# Mutating a minibinder against a Methylocucumis oryzae lipoprotein

A phenylalanine near the end of a helix marks this site, lying between the two helices of a 63-residue minibinder. The target is the ABC-type transport auxiliary lipoprotein component domain-containing protein of Methylocucumis oryzae.

Target sequence: MSGCAGTPATHFYQLSVLTKPKTGFAPRTEPLRIGVGPLALAAVLQREQIVTKEHDNHVAIAEFHHWAEPLQDGLLQVITHNLANIQPEFEFYRYAWSAYGSVDYKIIIDITRLDAVLGQHADLEASWVIMNEAKHQPVLSQRTKLSVPLASDNYLDLVACYNELLVKLTEQIAVSLGFLIHK

Starting binder: MPDLTREEALALARKMSKIVGETADQIIEQKGDKLSDEEKEEIRRRAMKYGSEIADAILARAQ

This is the structural model for those sequences.
């Protein structure tokens, strides 16, 4: 076998937005403006390569499997878009929204865990806070822990698992927001 | 999605009602020692009402 085989191709992956039907109330004539972010992400995940776990303390960094954009930006974009699809009665603005004016509420998100163990599972843990911006007060603080099976070593399946985890997270956030507004 | 069959709308309505109930349970659990039994029951009542309203809105779109 030749030791001069060509360089393996690098594959680029992108998170996907929710395409499911909208589930909230119809848009209002004067919709509340909801800021989404800032979003915090662990430093080990702030790289181009997809990061997986082999064991609790053993991280694998994929040389030939990359995010097509910074993961933090992709997460924030997908979360914002998913919320808008779930809760059409509100207007959602991605951080930084200064060009859009003020917001009525802000959702601060800390992704404390986003792990994929190839052939086993993918996990998401997030702490998130809904802030009333006019009152400068938190109105809800929640923690979400989610896990889905990942039956393969395939990175497309890993991305599909992450998309599923994000759908579940955004469903909880959207329902919580609607719950706060509809008393 | 602008067009839903009745079966799709029913499935979606059931899913959303479950998520609303689970969300209420998580709020109660995470604030539990700061909530009276009366406050917990009010959260559950509001969740049932909100879940029913979302379900009705979803089902109305299927027709």
């Amino acid at each position: 076998m030749s030791g001069c085989a060509g360089t393996p191709a690098t594959h680029f992956y992108q998170l996907s937005v929710l395409t499911k039907p909208k589930t909230g109330f119809a848009p209002r004539t004067e919709p509340l403006r909801i800021g989404v972010g800032p979003l915090a992400l662990a430093a080990v995940l702030q790289r181009e390569q997809i990061v997986t776990k082999e064991h609790d303390n053993h991280v694998a960094i994929a040389e030939f499997h990359h995010w097509a954009e910074p993961l933090q930006d992709g997460l924030l974009q997908v979360i914002t878009h998913n919320l808008a699809n779930i809760q059409p009665e509100f207007e959602f603005y991605r951080y930084a929204w200064s060009a859009y004016g003020s917001v009525d509420y802000k959702i601060i998100i800390d992704i404390t865990r986003l792990d994929a163990v190839l052939g086993q599972h993918a996990d998401l843990e997030a702490s998130w806070v809904i802030m009333n911006e006019a009152k400068h007060q938190p109105v809800l603080s929640q923690r979400t822990k989610l896990s889905v099976p990942l039956a393969s070593d395939n990175y497309l399946d890993l991305v599909a698992c992450y998309n599923e985890l994000l759908v579940k997270l955004t469903e909880q956030i959207a329902v919580s927001l609607g719950f706060l507004i509809h008393k | 999605m602008p067009d839903l069959t009745r079966e799709e709308a029913l499935a979606l309505a059931r899913k959303m009602s479950k998520i609303v109930g689970e969300t209420a349970d998580q709020i109660i659990e995470q604030k539990g020692d700061k909530l009276s039994d009366e406050e917990k029951e009010e959260i559950r009542r509001r969740a049932m009402k909100y879940g029913s309203e979302i379900a009705d809105a979803i089902l109305a779109r299927a027709q």

Every structure and effect here is a prediction, and no binding measurements are involved. The phenylalanine is target Phe179, and the site also takes in a neighboring strand and the loop from Lys20 to Phe25. Each mutant is made from, and compared with, the best design so far.

## p.Met1Pro + p.Ala57Glu

Binder Met1 has no lasting contact with the target, while Ala57, in helix 2, rests against target Phe25. The mutant ranks about level with the starting design, which is retained. Pro1 also stays clear, Glu57 still meets Phe25, and binder Arg61 gains a hydrogen bond to the target's Gly24 backbone. Position 57 seems to have room for a longer, charged side chain.

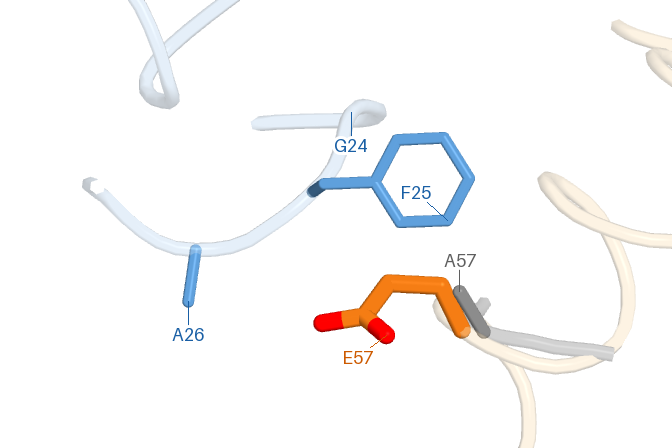
p.Ala57Glu beside target Gly24, Phe25 and Ala26, with the old side chain gray, the new one orange and target residues blue. These views use one predicted model apiece and draw its polar contacts as dashes; the text counts only contacts that most of the models share.

## p.Leu4Tyr + p.Ala11Glu + p.Lys15Arg

Leu4, in the binder's opening loop, grazes target Pro21. In helix 1, Ala11 makes no consistent contact and Lys15 forms a salt bridge with target Glu171. Predicted affinity is higher, and all three mutations carry forward.

Tyr4 lies against target Pro21 and Lys22 and hydrogen-bonds to their backbone. Arg15 keeps the bridge, though near the like-charged target Lys22, and Glu11 stays off the interface. Tyrosine's ring and hydroxyl plausibly suit an exposed loop, but its contribution is not isolated.

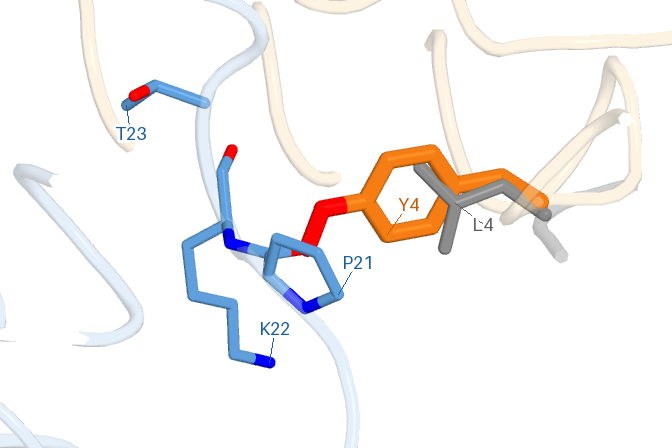
p.Leu4Tyr with target Pro21, Lys22 and Thr23, the old binder overlaid on the new pose.

## p.Arg46Ile + p.Ala47Gln

Arg46, in helix 2, hydrogen-bonds to the backbone of target Phe179 and His182 and leans on Phe179 and Lys183. Ala47 also touches Phe179. This mutant ranks far lower and is dropped. Both new residues still reach Phe179, but isoleucine cannot make arginine's hydrogen bonds. Losing that hold on the end of the target helix may be costly, as may fitting glutamine into an alanine's space.

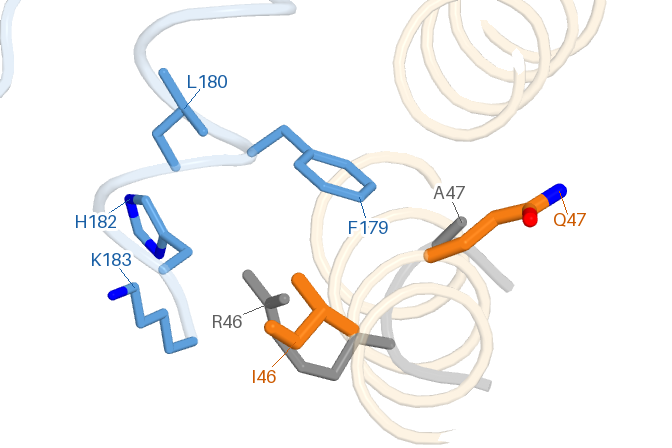
p.Arg46Ile + p.Ala47Gln with target Phe179, Leu180, His182 and Lys183.

## p.Arg15His + p.Lys49Arg + p.Glu53Leu

Binder Arg15 pairs with target Glu171, Lys49 brushes target Lys183, and Glu53 lies against target Phe25. Predicted affinity is essentially unchanged, so the mutations are not kept. His15 hydrogen-bonds to Glu171, perhaps standing in for the salt bridge. Arg49 remains marginal, and Leu53 meets Phe25 with no evident reward for being more hydrophobic.

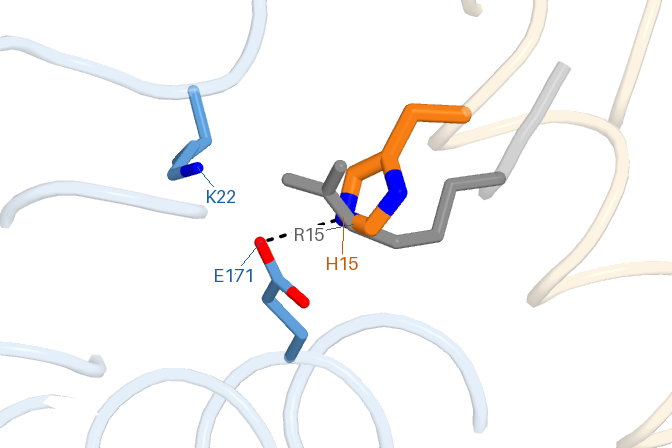
p.Arg15His with target Lys22 and Glu171.

## p.Thr23Leu + p.Ile43Ser + p.Tyr50Trp

Binder Thr23 hydrogen-bonds to target Ser176 and touches Phe179, which binder Ile43 only skims. Tyr50 sits among target Phe25, Gly178, Phe179 and His182 and hydrogen-bonds to Gln87. The mutant is predicted to bind more weakly and is set aside.

Leu23 adds contact with target Leu140 but loses the Ser176 bond, and Ser43 stays peripheral. Trp50 occupies the same pocket, bonding to the target's Val175 backbone instead of Gln87. Either lost hydroxyl could explain the decline.

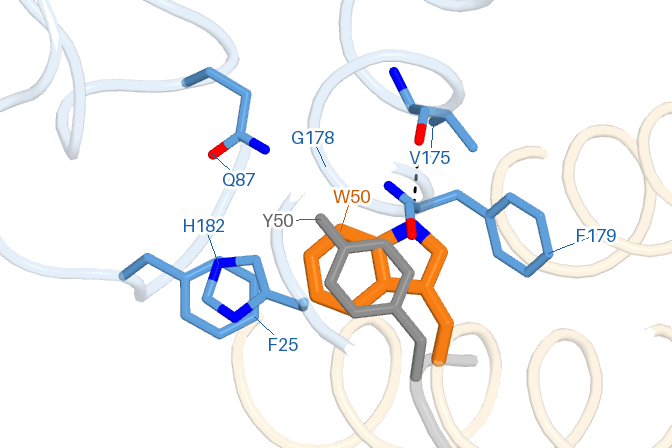
p.Tyr50Trp with target Phe25, Gln87, Val175, Gly178, Phe179 and His182.

## p.Arg46Gly + p.Tyr50Glu

Binder Arg46 holds the backbone at the target helix's end, and Tyr50 fills the adjacent pocket. Predicted affinity is far lower, and the pair is discarded. The model cannot place this binder reliably, so new contacts cannot be read. Glycine removes a side chain and tends to destabilize helices, while glutamate offers charge to a largely aromatic pocket; both may contribute.

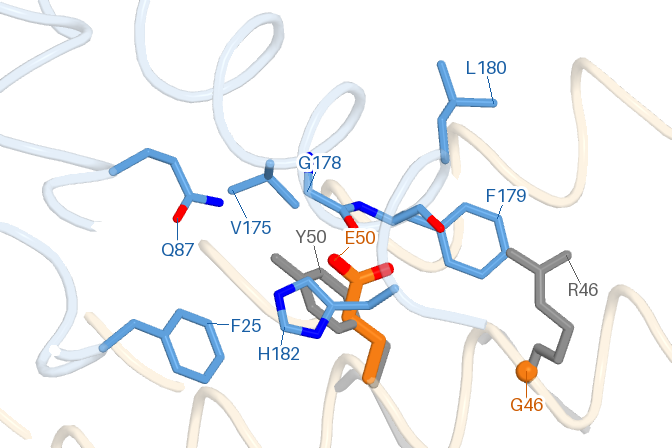
p.Tyr50Glu + p.Arg46Gly overlaid on the earlier design's pose, with target Phe25, Gln87, Phe179 and nearby residues.

## p.Arg15Glu + p.Tyr50His + p.Arg61Asn

Binder Arg15 bridges to target Glu171, Tyr50 bonds to target Gln87, and Arg61 bonds to the target's Thr23 backbone and touches Gly24. The result ranks lower, leaving the best design so far in place. Glu15 now faces a like charge, His50 keeps the pocket contacts without the Gln87 bond, and Asn61 scarcely reaches Gly24. Each gives up a polar interaction, so the cost may be shared.

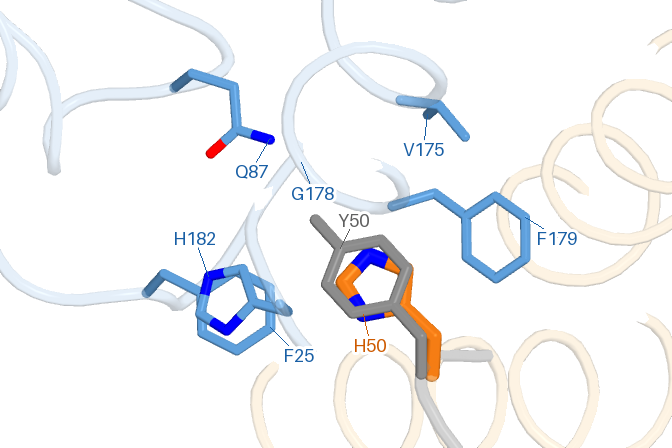
p.Tyr50His with target Phe25, Gln87, Val175, Gly178, Phe179 and His182.

## p.Leu12Phe + p.Arg15Lys + p.Ala24Ser

Along helix 1, Leu12 touches target Lys22, Arg15 pairs with target Glu171, and Ala24 meets target Phe179. Binding is predicted to be weaker, and none of these is kept. Lys15 preserves the bridge, but Ser24 leaves Phe179, Phe12 contacts target Thr23 instead of Lys22, and binder Tyr4 loses backbone bonds to the loop. The bulkier Phe12 may disturb how that loop is held.

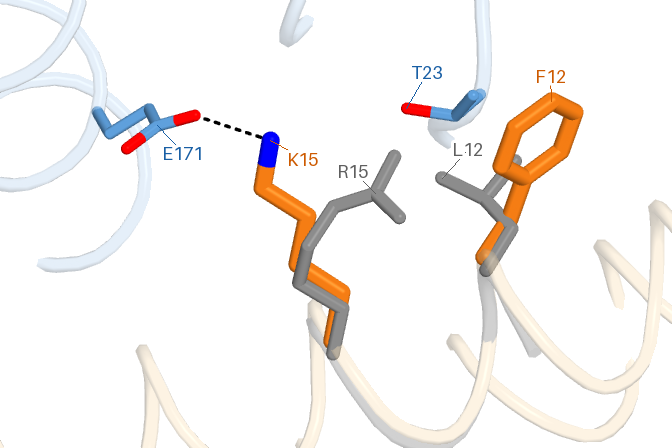
p.Arg15Lys + p.Leu12Phe with target Thr23 and Glu171, the old binder overlaid on the new pose.

## p.Ile27Leu + p.Ala57Glu

Ile27, in helix 1, contacts target Phe179, and Ala57 lies against target Gly24 and Phe25. The mutant is predicted to bind more tightly and becomes the best design so far. Leu27 and binder Thr23 now reach target Leu180, while Glu57 only grazes Gly24. Since Glu57 appeared in an earlier neutral mutant, leucine's different branching is the likelier cause, though it is not tested alone.

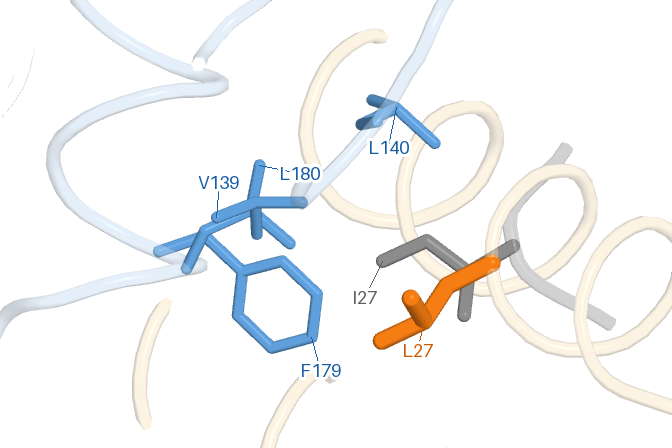
p.Ile27Leu with target Val139, Leu140, Phe179 and Leu180.

## p.Ala24Lys + p.Lys31Glu + p.Arg61Lys

Binder Ala24 touches target Phe179, Lys31 skims target Pro138 and Val139, and Arg61 bonds to the target's Lys22 backbone. The ranking hardly moves, and the mutant is not adopted. Lys24 still meets Phe179, presumably through its hydrocarbon stem, and Glu31 makes no lasting contact. Lys61 bonds to the target backbone from Lys22 to Gly24, suggesting that either long, basic residue can serve.

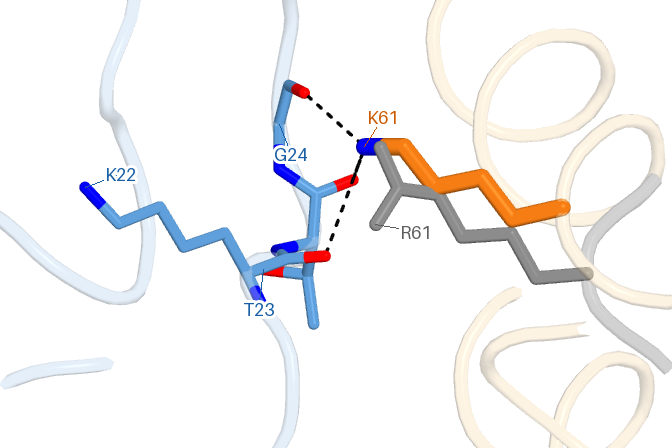
p.Arg61Lys with target Lys22, Thr23 and Gly24.

## p.Met16Glu + p.Ala24Phe

Met16, in helix 1, lies against target Glu171 and Val175, and Ala24 against Phe179. Predicted affinity stays about the same, and neither mutation carries forward. The binder shifts: Glu16 forms a salt bridge with target Lys20 and a hydrogen bond with target Thr23, while Phe24 spans Val175, Ser176 and Phe179. Binder Ile19 and Val20 lose contacts, possibly offsetting those gains.

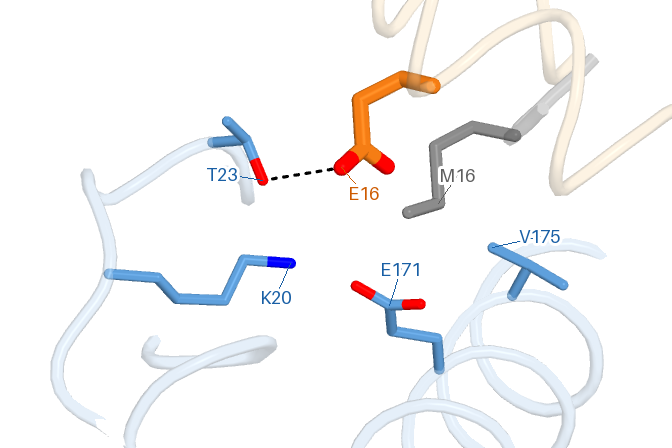
p.Met16Glu with target Lys20, Thr23, Glu171 and Val175.

## p.Ile19Leu + p.Glu57Asp

Binder Ile19 covers target Glu171, Gln172 and Val175, while Glu57 lightly touches target Gly24. This pair ranks lower and is left behind. Leu19 meets the same residues and Asp57 touches target Phe25, so their own contacts do not explain the drop. Binder Met16, Val20 and Thr23 lose hydrophobic contacts, hinting that helix 1 sits less well.

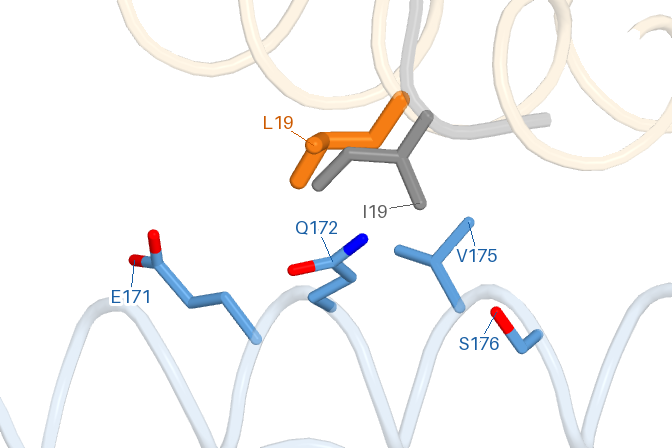
p.Ile19Leu with target Glu171, Gln172, Val175 and Ser176.

## p.Met16Tyr + p.Ile54Met

Binder Met16 rests on target Glu171 and Val175, and Ile54, in helix 2, on target Phe25. Predicted affinity is higher, and both mutations are kept.

Tyr16 retains methionine's contacts, extends to target Ile86 and hydrogen-bonds to Glu171. Met54 touches both Phe25 and Val175. A hydroxyl-tipped ring and a flexible hydrophobic chain probably fill the space around Val175 more fully, although their shares cannot be separated.

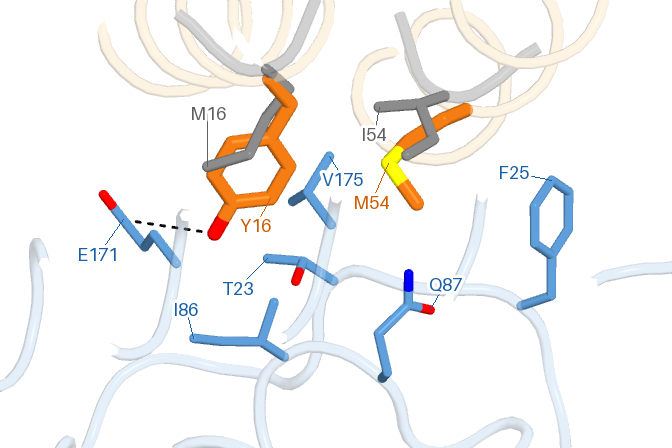
p.Met16Tyr + p.Ile54Met with target Thr23, Phe25, Ile86, Gln87, Glu171 and Val175.

## p.Arg15Lys + p.Glu57Asp

Binder Arg15 pairs with target Glu171, and Glu57 now lies against target Phe25. The mutant ranks much the same, so the best design so far stands. Lys15 keeps the bridge and Asp57 the Phe25 contact. Aspartate's apparent harmlessness here points toward Leu19 as the cause of the earlier drop, albeit on a different background.

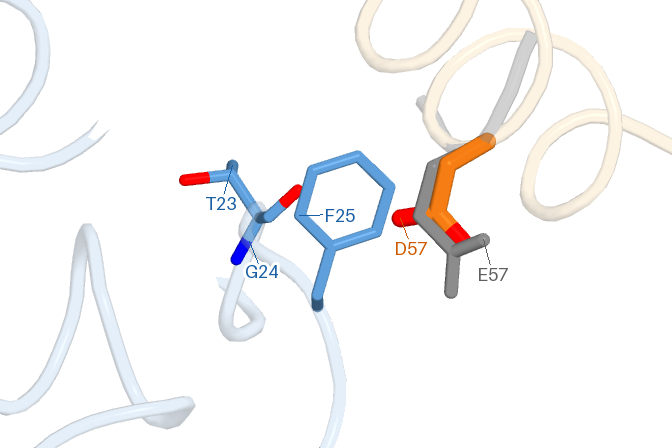
p.Glu57Asp with target Thr23, Gly24 and Phe25.

## p.Gln26Ser + p.Lys31Arg + p.Tyr50Trp

Binder Gln26 touches target Gln142, Lys31 brushes target Pro138 and Val139, and Tyr50 bonds to target Gln87 from its pocket. Predicted affinity is lower, and the mutations are dropped. Ser26 hydrogen-bonds to Gln142 and Arg31 to the Val139 backbone, but Trp50 again lacks the Gln87 bond, and binder Asp3 and Tyr4 lose loop contacts. Tryptophan is common to two lower-ranking mutants, making it the leading suspect.

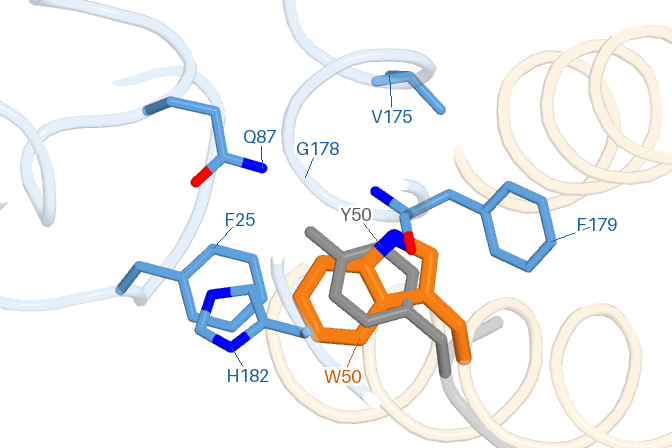
p.Tyr50Trp with target Phe25, Gln87, Val175, Gly178, Phe179 and His182.

## The resulting design

The best design overall carries p.Leu4Tyr + p.Ala11Glu + p.Lys15Arg + p.Met16Tyr + p.Ile27Leu + p.Ile54Met + p.Ala57Glu. It ranks far higher than the start, with a confidently predicted interface.

Final binder: MPDYTREEALELARRYSKIVGETADQLIEQKGDKLSDEEKEEIRRRAMKYGSEMADEILARAQ

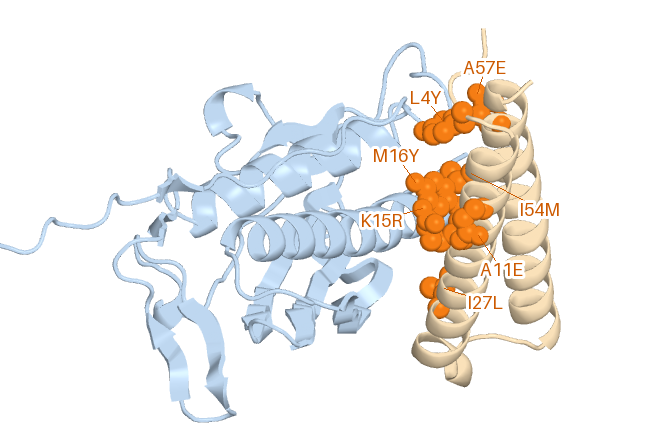
The final complex, target pale blue and binder pale orange, with side chains that differ from the start as orange spheres.

## What this target wants

The predictions favor a hydrophobic face over target Val175, Phe179 and Leu180, built from binder Ile19, Val20, Thr23, Ala24, Leu27 and Ala47, with Met54 linking Val175 to Phe25. Around it they favor side chains that both pack and hydrogen-bond: Tyr50 toward target Gln87, Arg46 at the helix end, Thr23 toward Ser176, Tyr16 toward Glu171 and Tyr4 along the loop.

Binder position 15 appears to need a donor for target Glu171, with arginine, lysine or histidine tolerated, and position 61 suits a long, basic residue. Positions 53 and 57 seem permissive.

The predictions argue most against replacing Arg46 or Tyr50, since every mutant that does so ranks lower. They also caution against an acid at 15 and leucine at 19. Because the mutations come in groups, each of these preferences remains an inference.